A binder that settles against protein helices must cover their exposed hydrocarbon while compensating any polar groups it strips of water. The site on the bacterial 30S ribosomal protein S23 posed this problem to a 119-residue nanobody, with leucines and tyrosines lying among threonines and charged side chains. All structures and binding effects described here were computed with a model rather than measured.

Target sequence: MNVKVIKSYRDLIVWQKAHALGKKVIEICSKFPNIEEARIIKKQFIRAATSIPANIAEGYGGNKGRVFQNSLTIARRETTETDYWLLLSYELGYISHVSIKIFID

Starting nanobody, the initial parent sequence: EVQLVESGGGLVKPGGSLRLSCAASGFTFSFSSMAWFRQAPGKEREFVSKIALVGIIPYADSVKGRFTISRDNAKNSLYLQMNSLRAEDTAVYYCAREIIGPRSSTLIWGQGTLVTVSS

Predicted structure:
Amino acid sequence: MNVKVIKSYRDLIVWQKAHALGKKVIEICSKFPNIEEARIIKKQFIRAATSIPANIAEGYGGNKGRVFQNSLTIARRETTETDYWLLLSYELGYISHVSIKIFID
Amino acid sequence: EVQLVESGGGLVKPGGSLRLSCAASGFTFSFSSMAWFRQAPGKEREFVSKIALVGIIPYADSVKGRFTISRDNAKNSLYLQMNSLRAEDTAVYYCAREIIGPRSSTLIWGQGTLVTVSS
Repeated sequence: MNVKVIKSYRDLIVWQKAHALGKKVIEICSKFPNIEEARIIKKQFIRAATSIPANIAEGYGGNKGRVFQNSLTIARRETTETDYWLLLSYELGYISHVSIKIFID
Repeated sequence: EVQLVESGGGLVKPGGSLRLSCAASGFTFSFSSMAWFRQAPGKEREFVSKIALVGIIPYADSVKGRFTISRDNAKNSLYLQMNSLRAEDTAVYYCAREIIGPRSSTLIWGQGTLVTVSS
């Protein structure tokens, strides 16, 4: 018996990985110290990380072509920004060496 | 000091496959975002793919589904598997290290390896 497969952005591997990354970032940020500079950093980190899957989904749902390409370009830029906040958080000691391996493996 | 040495380029027929390698030294490879770019004759250098530190792998639309980027942190090596090659894939392929800043990145380039796709 064939199961009907729903085709959407949720079927995209890159979206699935980006969605999982966003959840990991929110989880790790919940452990940051409760000080002003850490709150500022986690706000930026979460925004950048969650924007990746949002832009992939928007690009998939729009017209193929220029809108799709623009959304994927934005997702690439947000990926680079997420890398930056990860490295900064690690260098500040908000993310342990063990925990950062969850992201880079 | 920092070295990026590409290899694996060559002549291949349309529809063929080729695997590029980039040997890296002089920096902490596992903590670096690494990328492939290419430059066709008479054109500007263009993005092909990268492995972000957070594990997201964007591809240029022109290569999506045909090219696969990967890395081996134990060997300090970056790879590009190129399948279903087309004439328009002819270019010098560059390995790049991305030094990430909050608003911009600086790219450190290898010397490049030539890939020619021709009948």

Residues were numbered sequentially along each chain, without an antibody scheme. In the starting model, the nanobody's CDR2 loop lay across target L21, T79, D83 and L86, while CDR3 met target T80, D83 and Y84. CDR1 reached target Y90 and I104, and the framework rested against target R76.

Under I56→N, predicted binding to the target was worse. Binder I56, in CDR2, had packed against target K17, A18, L21 and T79, whereas the mutant could not be placed reliably. An amide was probably a poor substitute for hydrocarbon beside the target's alanine and leucine.

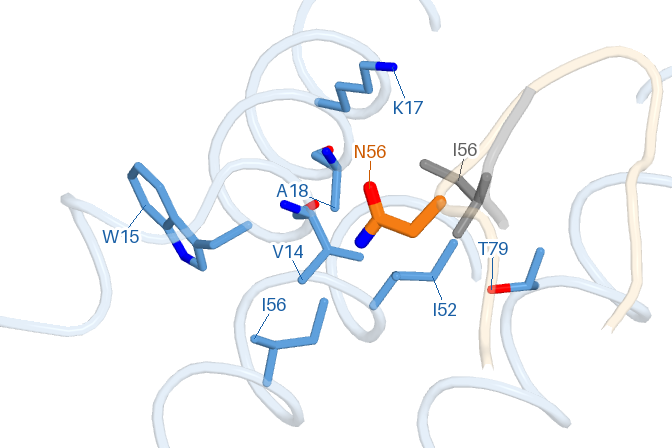
I56→N overlaid on the parent pose, with the old side chain gray, the new one orange, and target residues including K17, A18 and T79 blue. Here and below, any dashes link polar atoms that lie close in one sampled model; the description keeps to bonds found in a majority of the models.

Computed against the parent sequence, S33→L was negative for binding. The CDR1 serine had only grazed target D83, and with leucine the model found no dependable arrangement. A larger, nonpolar group may have crowded the carboxylate while offering it no hydrogen bond.

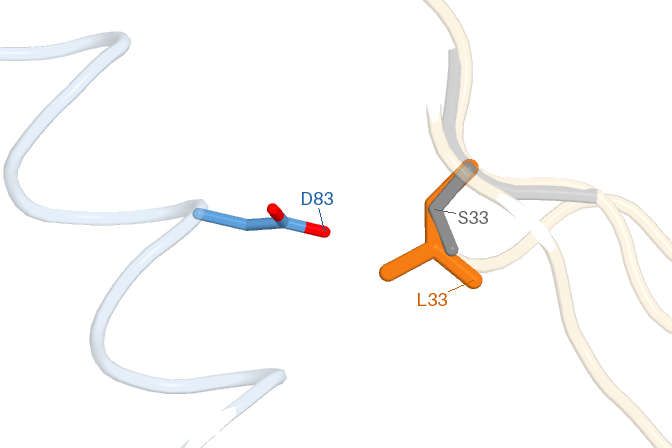
S33→L overlaid on the parent pose beside target D83.

Scoring of E98→K placed its predicted binding below that of the parent sequence. Binder E98, in CDR3, had made marginal contact with target T80, and reversing its charge left the pose uncertain. So slight a contact did not explain the loss.

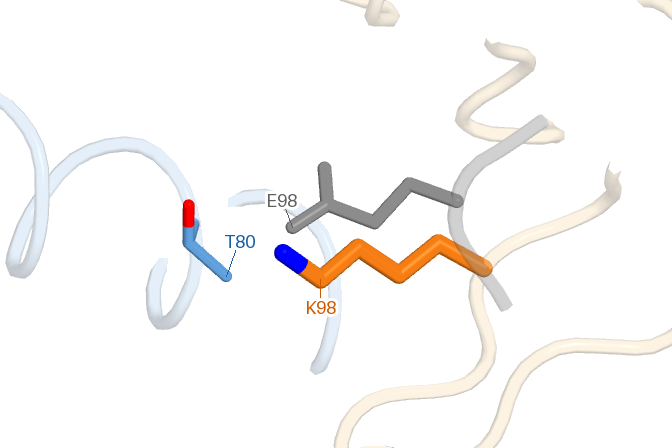
E98→K shown with target T80.

The G101→L mutant underperformed the parent sequence in modelled binding. This CDR3 glycine had brushed target Y84, but the leucine version had no well-defined placement. The loop may have needed glycine's small size or its unusual backbone freedom.

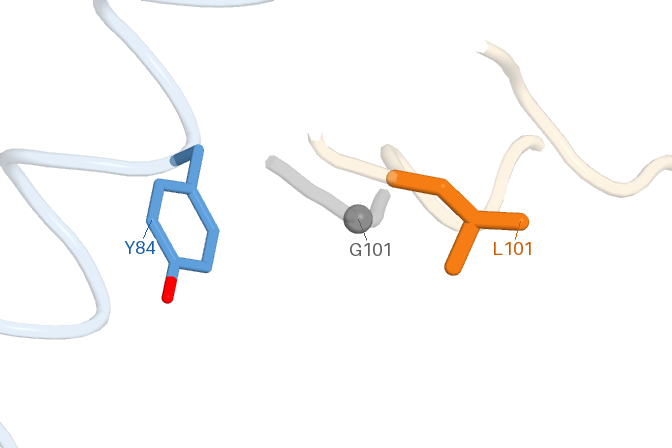
G101→L overlaid on the parent pose near target Y84.

In the V54→Y mutant, predicted recognition of the target was poorer than in the parent sequence. Binder V54, in CDR2, had nestled among target L21, T82, D83 and L86, with a backbone hydrogen bond to D83. No trustworthy pose emerged for tyrosine, whose ring was probably too large for that space.

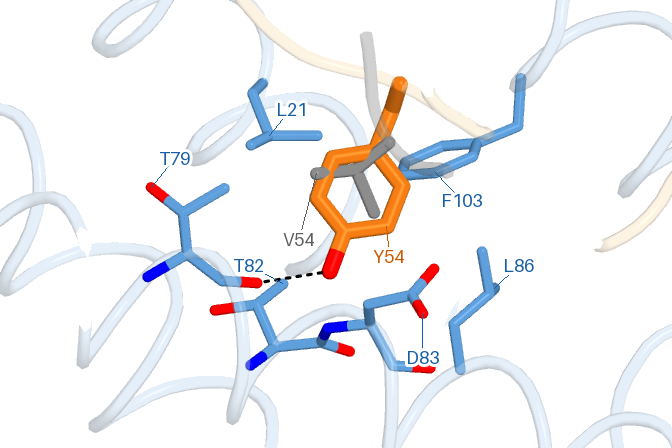
V54→Y among target residues including L21, T82, D83 and L86.

Following S33→E, predicted affinity decreased relative to the parent sequence. The serine's light touch on target D83 gave way to an uncertain complex. Glutamate would have brought both bulk and a like charge toward that aspartate, and either could have been costly.

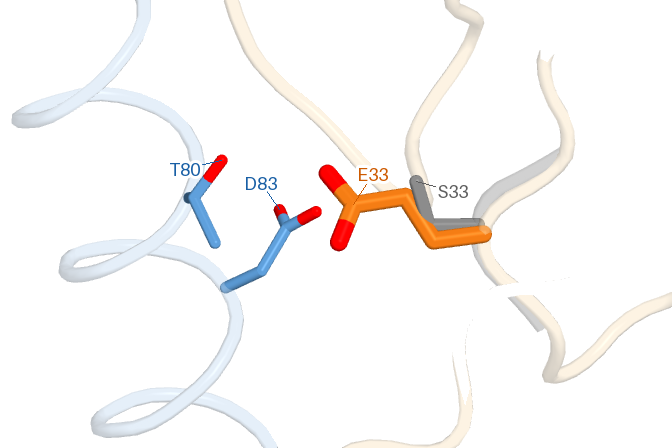
S33→E overlaid on the parent pose with target T80 and D83.

Under V54→I, modelled binding was worse. Isoleucine kept valine's branched, nonpolar character, yet the seating against target L21, T82, D83 and L86 was no longer predicted with confidence. Together with the tyrosine result, this suggested a recess with little room for even an extra methylene group.

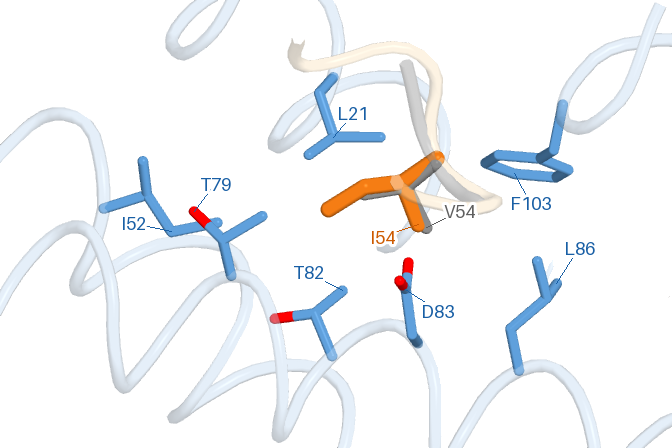
V54→I among target residues including L21, T82, D83 and L86.

When S33→Y was compared with the parent sequence, the computed effect on binding was negative. Serine had just reached target D83, while tyrosine gave no reliable pose despite retaining a hydroxyl. Aliphatic, acidic and aromatic replacements had all lost ground, making size the likeliest common cause.

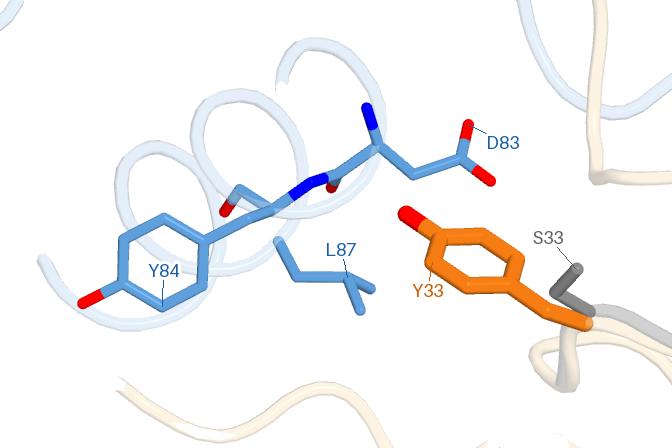
S33→Y overlaid on the parent pose with target D83, Y84 and L87.

Scoring put E98→L below the parent sequence in expected binding. Exchanging the carboxylate at the edge of target T80 for branched hydrocarbon left the nanobody's position in doubt. Removing the charge thus served no better than reversing it, for reasons the contacts did not reveal.

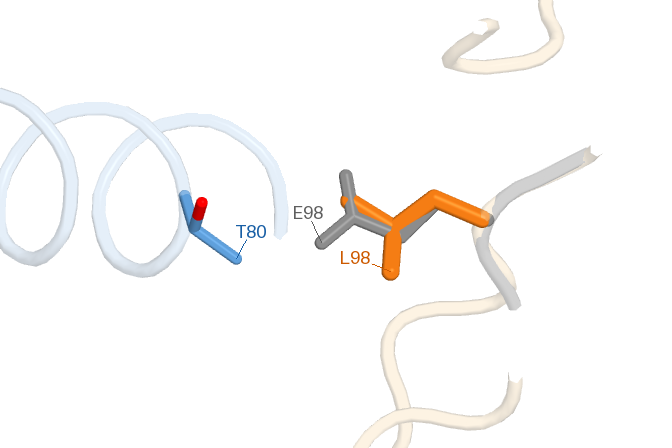
E98→L overlaid on the parent pose near target T80.

The E98→Y mutant's predicted binding paralleled that of the parent sequence. Tyrosine, like glutamate, only skimmed target T80, although hydrogen bonds appeared from binder S33 to target D83 and from binder K50 to target T79. A negative charge therefore seemed dispensable here, but the new bonds brought no net gain, and the starting nanobody remained the parent.

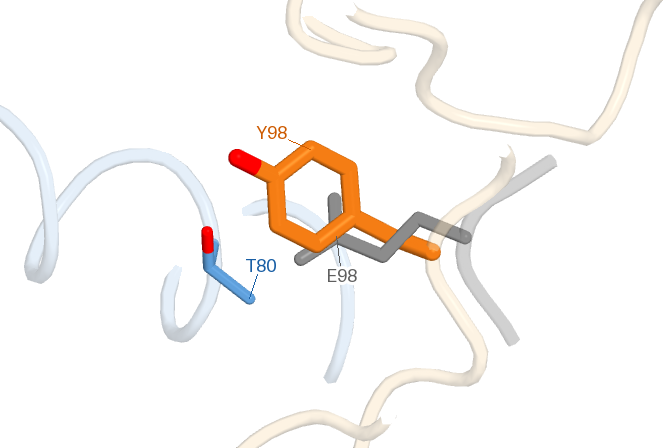
E98→Y shown with target T80.

In the L53→I mutant, predicted recognition improved over the parent sequence. At this CDR2 position, isoleucine preserved the backbone hydrogen bond to target D83 and the packing against target D83 and L87, while giving up leucine's contacts with target L86 and I104. The contacts alone did not explain the gain, though branching nearer the backbone may have steadied the loop. This mutant became the parent sequence.

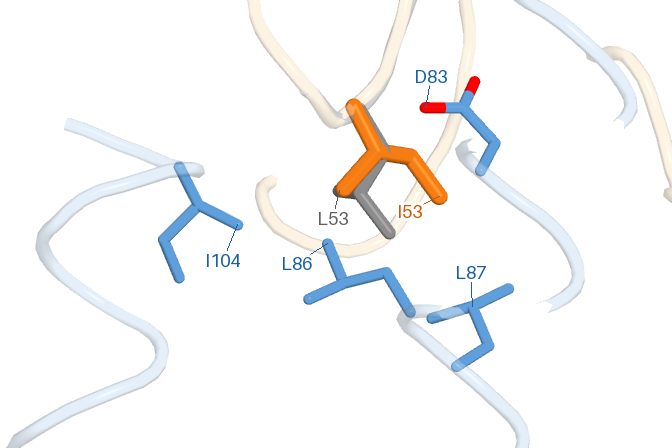
L53→I with target D83, L86, L87 and I104.

Following S105→F, predicted affinity fell sharply from that of the new parent. The CDR3 serine had lain just within reach of target T80, and the phenylalanine mutant could not be positioned with any assurance. A bulky ring in place of a small hydroxyl may have disturbed the loop's approach to the helix.

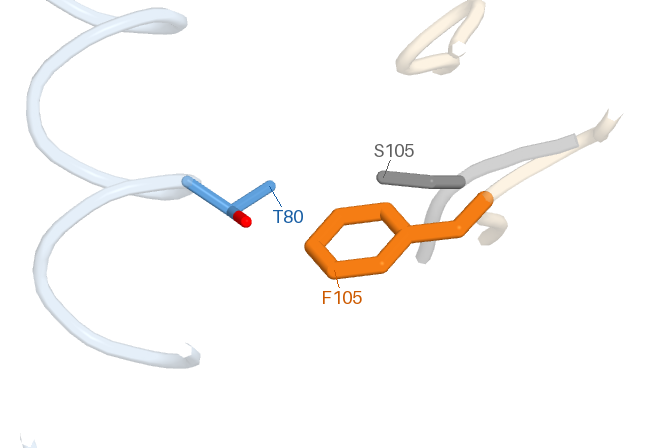
S105→F overlaid on the parent pose near target T80.

Under I100→P, predicted binding was far better. Binder I100, in CDR3, had rested against target T80, D83 and Y84, and proline held these contacts while also reaching target L87. Its compact ring plausibly fitted the helix more closely, and its restricted backbone may have held the loop in a suitable shape. The mutation was carried forward alongside L53→I.

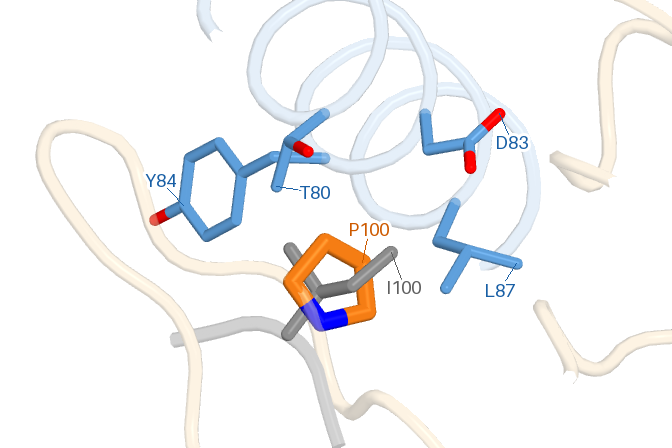
I100→P with target T80, D83, Y84 and L87.

Computed against this updated parent, S30→V was essentially flat for binding. In CDR1, valine turned serine's glancing contact with target I104 into proper packing. That added burial, probably at the rim of the site, seemed to be worth little, and serine was retained.

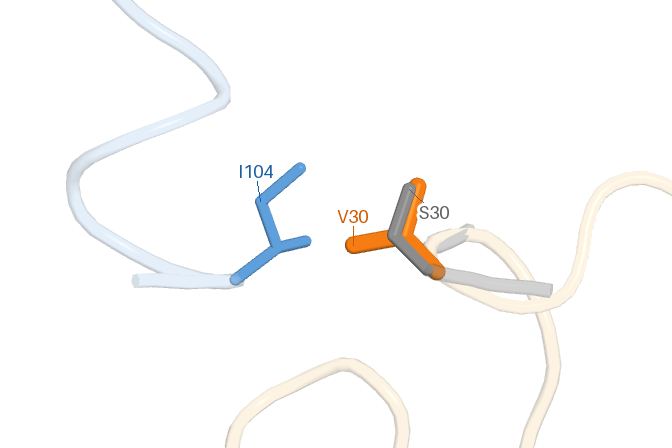
S30→V beside target I104.

Scoring of S105→I placed it far below the parent sequence in predicted binding. Isoleucine packed against target T80, which serine had scarcely touched, so closer contact did not mean a better interface. As with phenylalanine, nonpolar bulk or the loss of the hydroxyl may have upset CDR3.

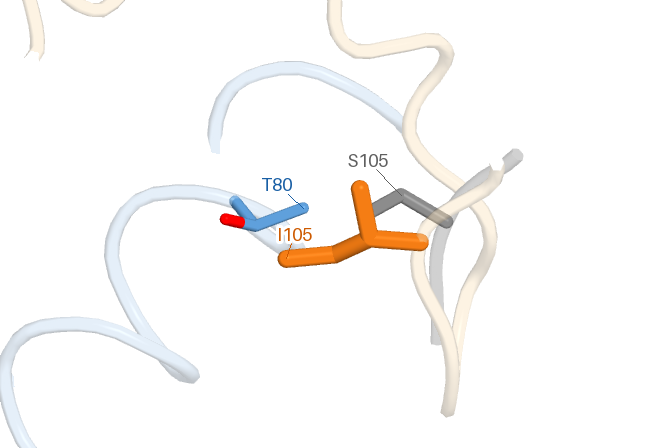
S105→I beside target T80.

The I56→Y mutant underperformed the parent sequence by a wide margin in modelled binding. Tyrosine stayed against target T79 but traded packing on target K17, A18 and L21 for target V14, I52 and the target's own I56. Binder V54 also gained contact with target F103. Since asparagine had lost ground too, the original patch appeared to prefer a medium-sized aliphatic group.

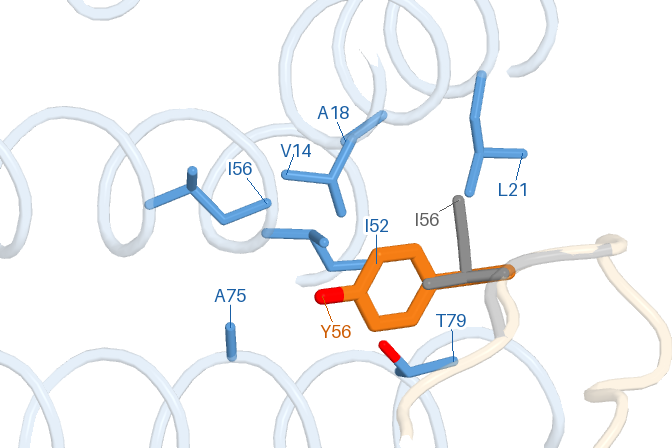
Binder I56→Y among target residues including V14, A18, L21, I52, I56 and T79.

In the K50→N mutant, computed recognition was poorer than in the parent sequence. Binder K50, in CDR2, had donated a hydrogen bond to target T80, whereas asparagine merely brushed target R76. The shorter side chain presumably could not span the distance to the threonine hydroxyl.

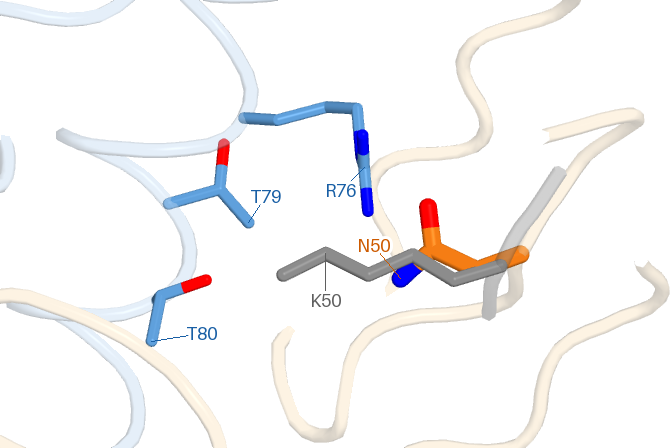
K50→N with target R76, T79 and T80.

Following S30→F, predicted affinity was maintained at about the parent's level. Phenylalanine lay against target K101 and I104, where serine had only grazed the latter, and binder F31 picked up target L87. As with valine, extra packing here brought no evident benefit, and the mutation was not kept.

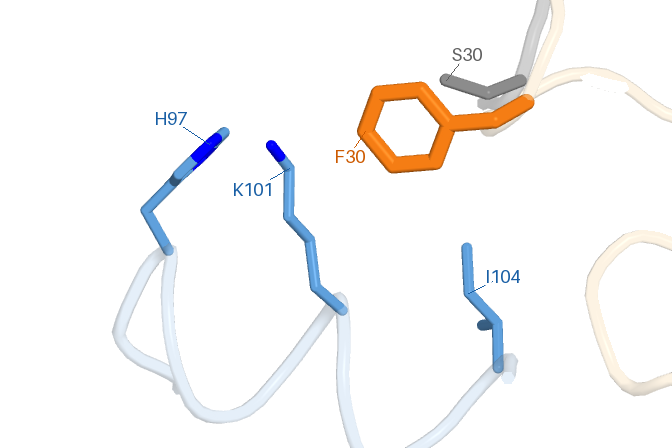
S30→F with target H97, K101 and I104.

The best design in the series was L53→I + I100→P, which ranked far above the starting nanobody in predicted binding.

Its sequence: EVQLVESGGGLVKPGGSLRLSCAASGFTFSFSSMAWFRQAPGKEREFVSKIAIVGIIPYADSVKGRFTISRDNAKNSLYLQMNSLRAEDTAVYYCAREIPGPRSSTLIWGQGTLVTVSS

The interface was modelled with moderate confidence. It included a hydrogen bond from framework D61 of the binder to target Q69, and it placed binder E98 near the like charge of target D83, a possible source of repulsion.

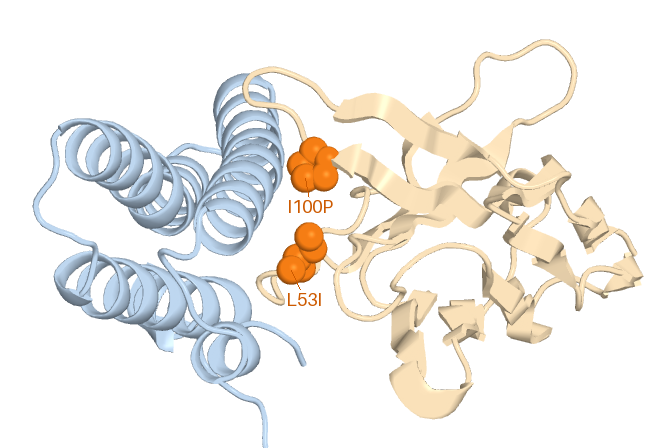
The whole final complex, with the target pale blue, the binder pale orange, and the side chains changed by L53→I + I100→P as orange spheres.

Overall, the predictions favored compact, nonpolar side chains against the target helix running from T79 to L87. In the binder, these were isoleucine at 53 and proline at 100 against target D83 and L87, valine at 54 between target L21 and L86, and isoleucine at 56 beside target A18, L21 and T79. Polar support came from the backbone at binder positions 53 and 54, bonded to target D83, and from a lysine at binder position 50 long enough to reach target T80. Binder F31, F47, P58 and P102 supplied further packing but were not varied.

The predictions disfavored enlarging binder S33, V54, G101 or S105, shortening K50, placing an amide or a phenol ring at 56, and putting lysine or leucine at 98, where tyrosine was tolerated. Larger nonpolar groups at binder position 30 made little difference. On this target, the model appeared to reward close fit more than added bulk.